# Designing a nanobody against a Fusobacteriaceae ABM domain-containing protein

The target is an ABM domain-containing protein from Fusobacteriaceae, possibly one domain of it.

Target sequence: MILIIAKALVKDESLELFKREALELVKNSRGEDGCIEYSVYEDQEKSSVMTFVEKWEDRAAIEKHEGTEFFKEKIGRLISYSENIEITLNSEVL

Starting nanobody, numbered sequentially rather than by an antibody scheme: QVQLQESGGGLVQAGGSLRLSCAASGNSDAMYAAGWYRQAPGKEREFVAAIFLADGTVYADSVKGRFTISRDNAKNTVYLQMNSLKPEDTAVYYCASFRDGYWGQGTQVTVSS

Co-folded model of the target and the binder:
């Protein structure tokens, strides 16, 4: 199981558009094989900071997700709305 | 620690080509999600191109069809092939590893008419 934490510092003028596109990405991703969890969160104090929390069965599931045309289209817009993006992949501590 | 080393910038005539390279050291997965940004004098830094684990690529509208991002996993290196260059492409180009939010120091690209 792999946990992905992705943080975006969203441009203030794009925040509403970012949230709309992000919710579509979340809804579509939750239906994909190997997706255990997919959600997006707004920082309670810095609303321009948006965090995706994703859980995937394995790396192959992530690669399949990132290869879809839906993902490529949505992520391109989300990146364009953002000043900075940071992504970490995390292993479960058992 | 990941360190990013950019190369390939320089002066080129309009219509010409350049190939930028960004090599990562210190982490074999540093470039699983990476991109290029640029900043022209007096302007905000803007997104140029990104590449993801499945070699999915995304481009800013201003460079679509002219720029190509690619990756060599064996070398932990990401490339930006820039064709049909225009004076508007003049900027400092920054490599970014989305892995941990690291940035390179930048390489200057100057396109003269």
């Amino acid at each position: 199981m792999i946990l992905i934490i992705a943080k975006a510092l969203v441009k203030d003028e794009s925040l509403e558009l970012f949230k709309r596109e992000a919710l579509e990405l979340v809804k579509n991703s939750r239906g994909e094989d190997g997706c255990i969890e997919y959600s997006v969160y707004e920082d309670q104090e810095k609303s321009s900071v948006m965090t995706f929390v994703e859980k995937w069965e394995d790396r192959a599931a992530i690669e399949k997700h990132e290869g879809t045309e839906f993902f490529k289209e949505k992520i391109g817009r989300l990146i364009s709305y953002s000043e900075n993006i940071e992504i970490t992949l995390n292993s479960e501590v058992l | 620690q990941v360190q990013l080393q950019e190369s390939g910038g320089g002066l080129v005539q309009a219509g010409g080509s350049l190939r930028l390279s960004c090599a990562a050291s210190g982490n074999s997965d540093a470039m699983y999600a990476a991109g290029w940004y640029r900043q022209a004098p007096g302007k905000e830094r803007e997104f140029v191109a990104a590449i993801f684990l499945a070699d999915g690529t995304v481009y800013a509208d201003s460079v679509k069809g002219r720029f190509t991002i690619s990756r060599d996993n064996a070398k932990n290196t990401v490339y930006l092939q820039m064709n049909s260059l225009k004076p508007e492409d003049t900027a400092v180009y920054y490599c970014a590893s989305f892995r941990d939010g690291y940035w390179g120091q930048g390489t200057q690209v100057t396109v003269s008419s």

All structures and binding changes here are computational predictions, and none has been checked by experiment.

## CDR3 and CDR1 along the target's strand

What does R99K/G101Y do in the nanobody's CDR3?

Result: The ranking is essentially unchanged. Gly101 only grazes the target, whereas Tyr101 packs against target Asn84 and hydrogen-bonds to it. Lys99 keeps arginine's charge and brushes only target Ile87, where Arg99 also brushed Thr88 and Leu89. The new contact brings no net benefit, and the starting design remains the template.

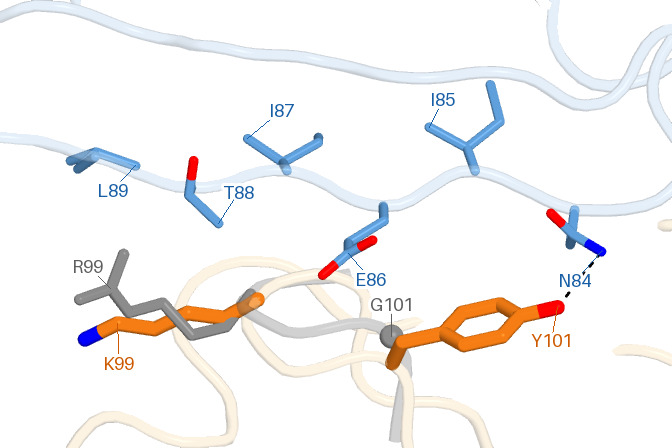
R99K/G101Y beside target Asn84 to Leu89, with old side chains in gray, new ones in orange and target residues in blue. Dashes in these pictures mark polar contacts in a single prediction; the discussion ignores those that don't recur across predictions.

How does Y32V, a smaller side chain in CDR1, compare?

Result: It ranks about level with the template, which stays. Tyr32 hydrogen-bonds to the backbone of target Ile87 and packs on Leu89. Valine has no hydroxyl and hardly reaches Leu89. Binder Phe52 gains packing on Ile87, which may compensate.

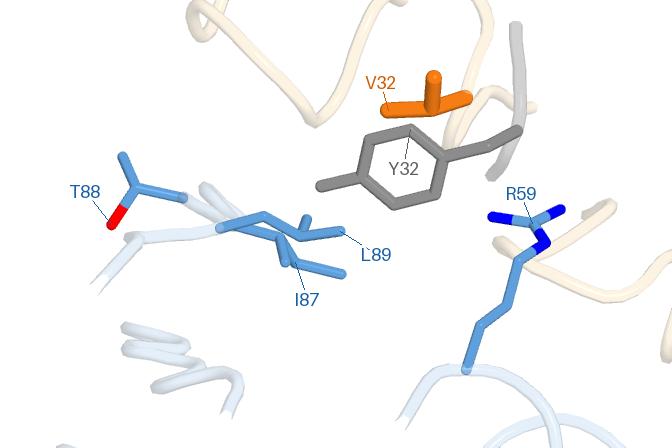
Y32V with target Arg59, Ile87, Thr88 and Leu89.

## CDR2 and the target's helices

What happens with F52M/G56A in CDR2?

Result: Predicted affinity rises, and this design becomes the template. Phe52 lies against target Glu66, Phe71, Ile75 and Ile79, while flexible Met52 packs on Phe71. Gly56 merely skims target Lys72, but alanine's methyl group lets it pack on both Lys72 and Glu66. Binder Tyr32 also gains a hydrogen bond to the target's Leu89 backbone, and framework Phe47 reaches target Ser80. The loop may be seating better, though neither replacement can be credited alone.

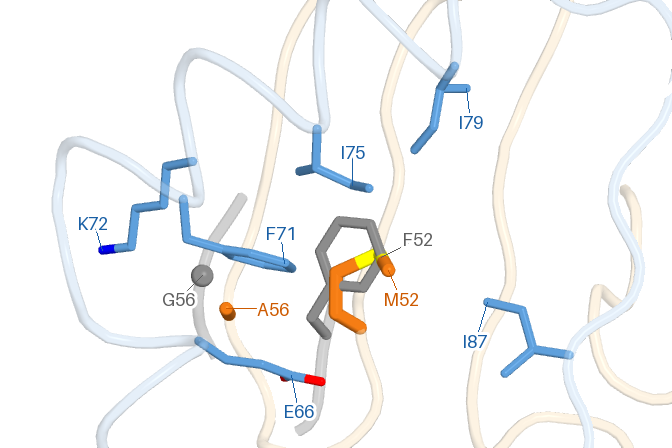
F52M/G56A with target Glu66, Phe71, Lys72, Ile75, Ile79 and Ile87.

How does a positive charge fare in CDR2, with A54K?

Result: The design ranks lower. Ala54 packs on target Glu63 and Glu66 and bonds to Glu66 through its backbone. Lysine looks a natural partner for these acids, yet it keeps only the Glu63 packing and forms no salt bridge. Binder Leu53 shifts from target Leu89 to Ile62 and Glu63, and Tyr32 loses both hydrogen bonds, suggesting that the charged tip unsettles the pose.

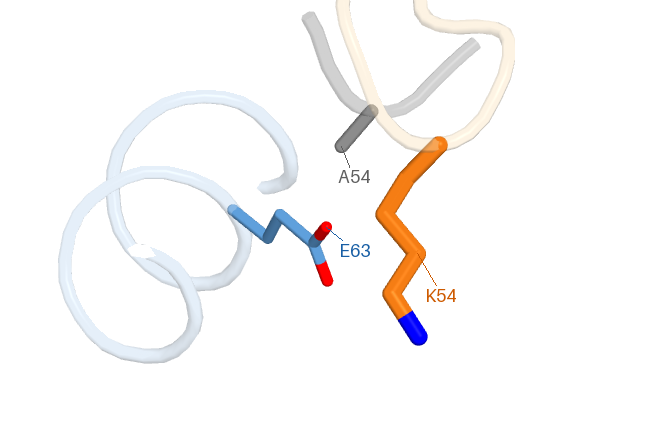
A54K near target Glu63, with the old binder laid onto the new pose.

What about lysine one position earlier, L53K?

Result: It underperforms in silico. Leu53 packs on target Leu89, and its backbone hydrogen-bonds to Arg59 and Glu66. Lys53 retains only a glancing contact with Glu66, and the hydrogen bonds from binder Ala54 and Tyr32 disappear too. A charge probably suits this spot poorly because it faces a hydrophobic side chain.

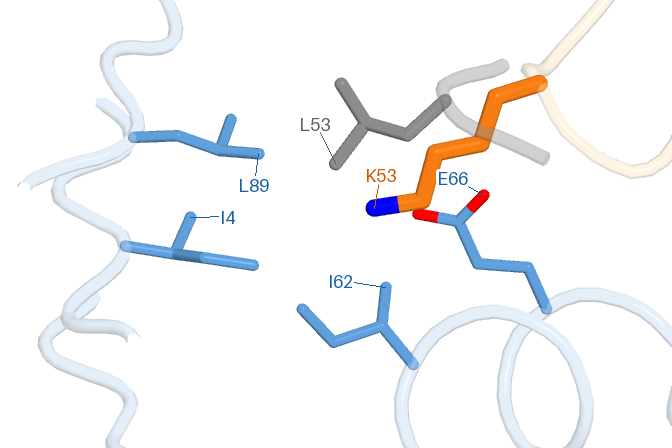
L53K with target Ile4, Ile62, Glu66 and Leu89.

## Around target Ile87 and Glu66

What comes of A33T/R99T, which puts threonine in both CDR1 and CDR3?

Result: Predicted affinity falls. Thr33 packs on target Ile87, which Ala33 only brushes, and Thr99 stays as loosely engaged with the strand as Arg99. Binder Tyr32, however, loses its hydrogen bonds and its packing on target Leu89. The branched Thr33 may displace its neighbor, but the two replacements' effects cannot be separated.

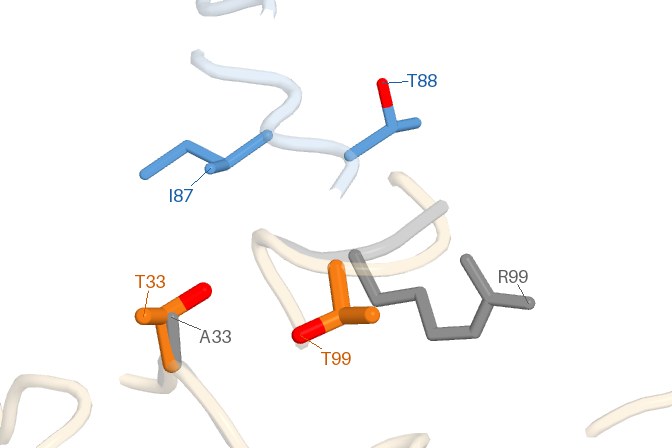
A33T/R99T with target Ile87 and Thr88.

What is the effect of F98L in CDR3?

Result: The design ranks far lower. Phe98 packs on target Ile85 and Ile87 and makes a backbone-to-backbone hydrogen bond with Ile87. Leucine preserves that bond but loses the packing, and binder Tyr32 loses its hydrogen bonds. Hydrophobicity alone seems insufficient, perhaps because leucine lacks the ring's reach and flat face.

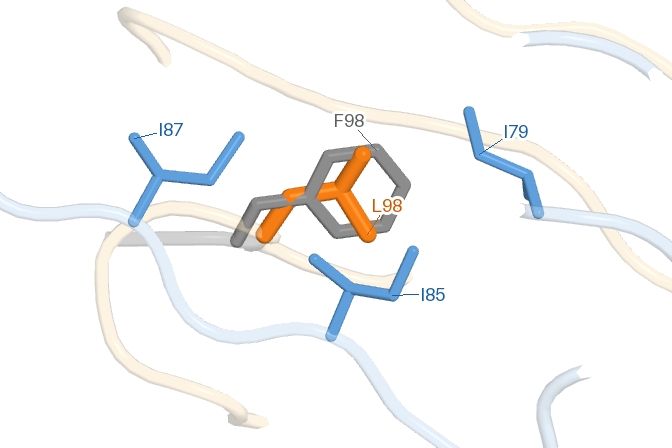
F98L with target Ile79, Ile85 and Ile87.

How does the neutral, polar A54Q do in CDR2?

Result: Predicted affinity drops. Gln54 keeps alanine's packing on target Glu63 and Glu66 and adds Gly67, but loses the backbone hydrogen bond to Glu66. Binder Leu53 gains packing on Glu66 while Ala56 loses it, and Tyr32's hydrogen bonds break. As with lysine, a long side chain with a polar end appears to disturb the loop's fit.

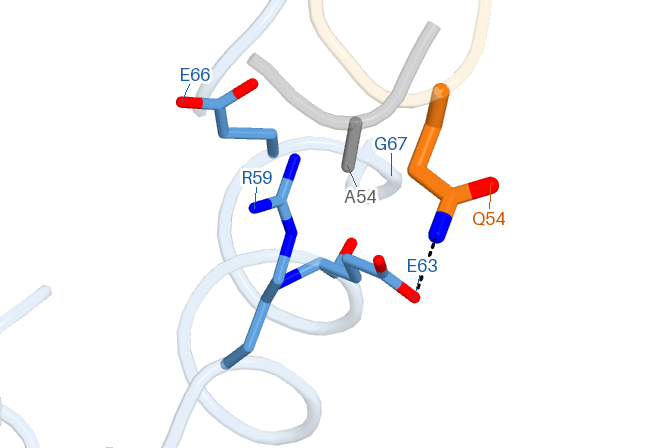
A54Q with target Arg59, Glu63, Glu66 and Gly67.

What does a flexible hydrophobic side chain do in CDR3, with F98M?

Result: This design underperforms the template in silico. Met98 keeps the backbone bond to target Ile87 but packs on Ile79 instead of Ile85 and Ile87. Binder Tyr32 loses its bond to target Leu89. The penalty is smaller than leucine's, possibly because methionine still finds a hydrophobic partner.

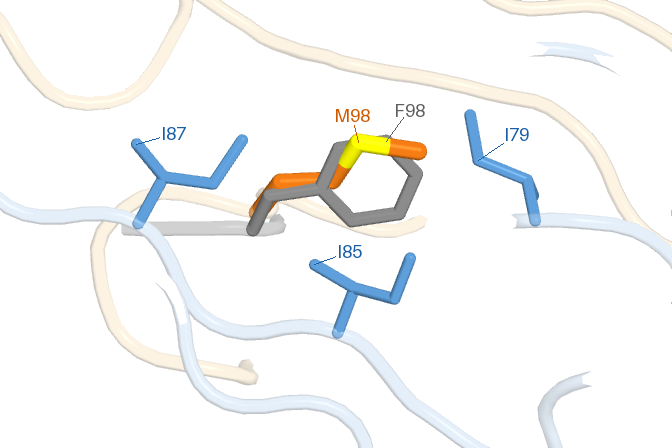
F98M with target Ile79, Ile85 and Ile87.

## The edge of the interface

What follows from D29Y/D100L, which removes an acid from both CDR1 and CDR3?

Result: The design ranks higher and becomes the template. Neither position explains this directly: residue 29 has no stable target contact before or after, and Leu100, like Asp100, only skims target Glu86.

The contacts change elsewhere. The backbone of framework Arg45 bonds to target Lys11, Phe98 adds packing on target Ile79, and Arg99 bonds to the target's Ile87 backbone, while Tyr32 lets go of the strand. Less negative charge near an acidic target may help, but neither replacement is tested alone.

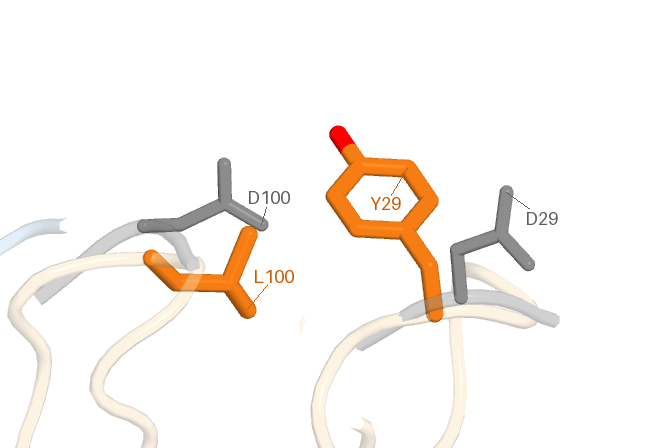
D29Y/D100L, with no target residue close enough to be drawn.

## CDR2 against the helical face

How is M52H received in CDR2?

Result: Predicted affinity falls sharply. In the current template, Met52 packs on target Phe71 and Ile75. With histidine, no reliable pose emerges, so there are no new contacts to compare. A polar ring plausibly fits badly in a hydrophobic patch that accepts both phenylalanine and methionine.

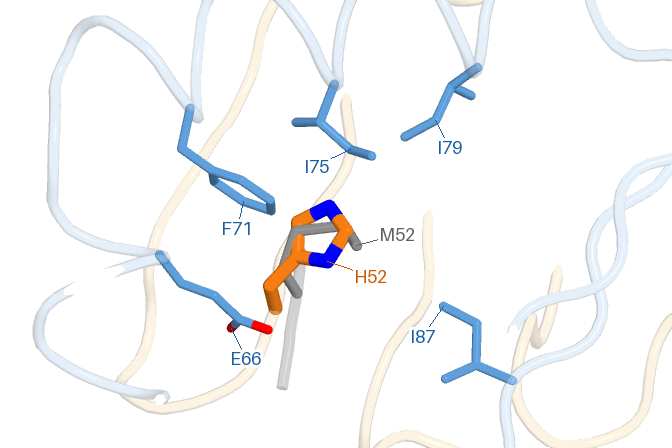
M52H with target Glu66, Phe71, Ile75, Ile79 and Ile87.

What does A56K, a long basic side chain in the same loop, do?

Result: It ranks much lower. Lys56 packs on target Glu66, as alanine does, and also reaches Gly67. But binder Ala54 loses both its packing and its backbone bond to Glu66, and Val58 leaves target Gly76. Lysine may be too bulky for the loop to sit close to the helix.

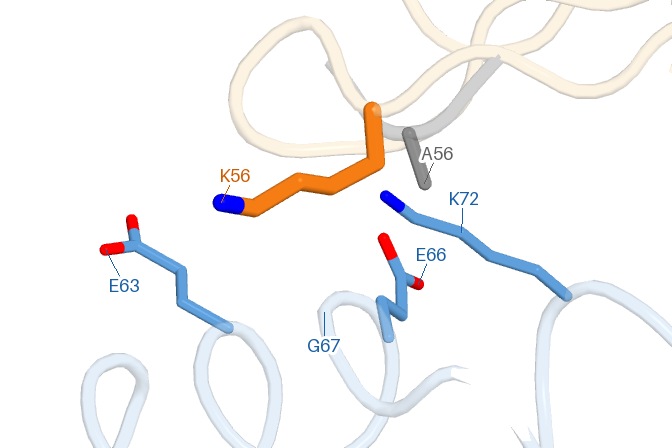
A56K with target Glu63, Glu66, Gly67 and Lys72.

And what about methionine in CDR2, with A54M?

Result: It outperforms the template in silico and replaces it. Met54 keeps alanine's packing on target Glu63 and Glu66 and the backbone bond to Glu66, and extends to Arg59 and Ile62. Only binder Val58's packing on target Gly76 is lost. Unlike lysine or glutamine, methionine is nonpolar to its tip, which likely suits Ile62 and the carbon stretches of the charged side chains around it.

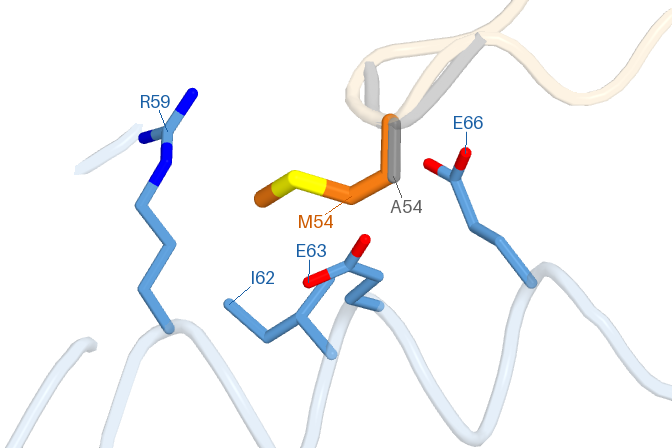
A54M with target Arg59, Ile62, Glu63 and Glu66.

## The loops facing target Ile85 to Leu89

How do the larger side chains of F98W/G101R fare in CDR3?

Result: The ranking falls. Trp98 keeps phenylalanine's packing on target Ile79 and Ile85 and its backbone bond, but no longer packs on Ile87. Arg101 packs on target Glu86, which glycine only grazes. Binder Arg45 and Arg99 lose their hydrogen bonds, and Leu53 moves from target Leu89 to Ile4 and Ile87. The added bulk may shift the pose, and either replacement could be responsible.

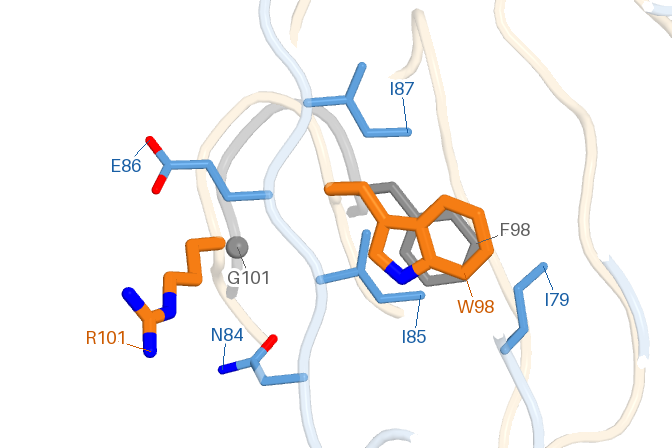
F98W/G101R with target Ile79 and Asn84 to Ile87.

What does S28P/Y32E change in CDR1?

Result: Predicted affinity holds about steady, and the template stays. Neither position makes lasting contact with the target, before or after. Tyr32 has already left the strand in this template, which probably explains why even an acid is tolerated there.

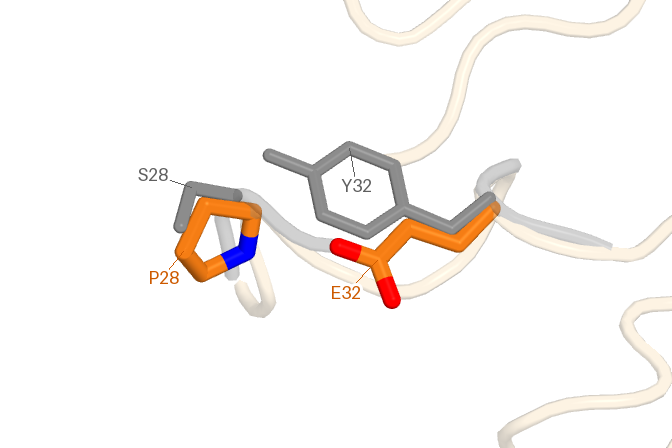
S28P/Y32E, with no target residue near enough to be drawn.

What happens with L53P/L100F, in CDR2 and CDR3?

Result: The design ranks below the template. Pro53 still packs on target Leu89 but loses leucine's backbone bond to Glu66, as expected for a residue with no amide hydrogen to donate. Phe100, like leucine, only brushes target Glu86. Binder Arg45 and Arg99 lose their hydrogen bonds, and Phe98 leaves target Ile79. Proline is a plausible cause, though it is not tested alone.

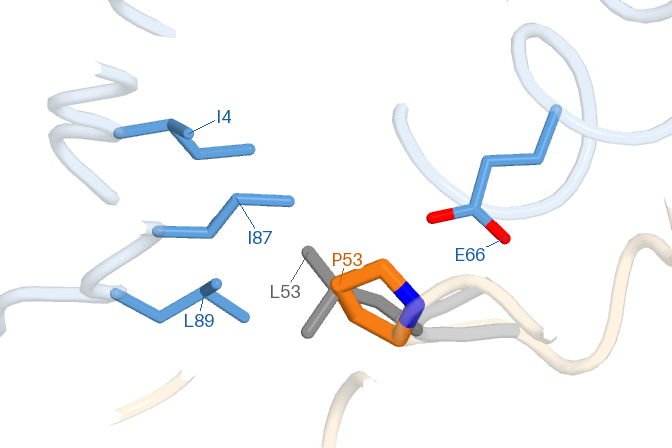
L53P with target Ile4, Glu66, Ile87 and Leu89.

## What this target wants from a binder

The best design carries D29Y/F52M/A54M/G56A/D100L. It ranks far higher than the starting nanobody, and its interface is predicted with confidence.

Final sequence: QVQLQESGGGLVQAGGSLRLSCAASGNSYAMYAAGWYRQAPGKEREFVAAIMLMDATVYADSVKGRFTISRDNAKNTVYLQMNSLKPEDTAVYYCASFRLGYWGQGTQVTVSS

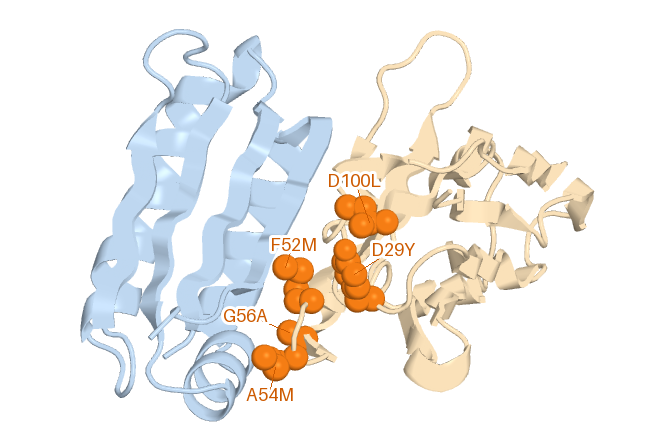
The final complex, with the target in pale blue, the binder in pale orange and side chains that differ from the start as orange spheres.

On the target's helices, the predictions favor a nonpolar CDR2: Met52 against target Phe71, Met54 across Arg59, Ile62, Glu63 and Glu66, and a small Ala56 against Glu66. Binder Leu53 reaches target Leu89, and the backbones of residues 53 and 54 both bond to Glu66. Binder Phe47 and Val58 add packing on target Ile79, Ser80 and Ile75.

On the strand, they favor phenylalanine at binder position 98, covering target Ile79, Ile85 and Ile87 and pairing with the Ile87 backbone. Binder Arg99 bonds to that backbone too and packs on Leu89, while Arg45 holds target Lys11. Removing the binder's acids at 29 and 100 is favored as a pair, whereas position 32 is tolerant. Binder Glu44 remains near the like-charged target Glu13, a possible repulsion that goes untested.

The predictions argue against lysine at binder positions 53, 54 and 56 despite the nearby glutamates, and against glutamine at 54, histidine at 52, and leucine or methionine at 98. Proline at 53 and tryptophan at 98 are suspect, though each is tried only in a pair. Overall, the computed preference is for well-fitted hydrophobic packing that leaves the backbone hydrogen bonds to target Glu66 and Ile87 intact.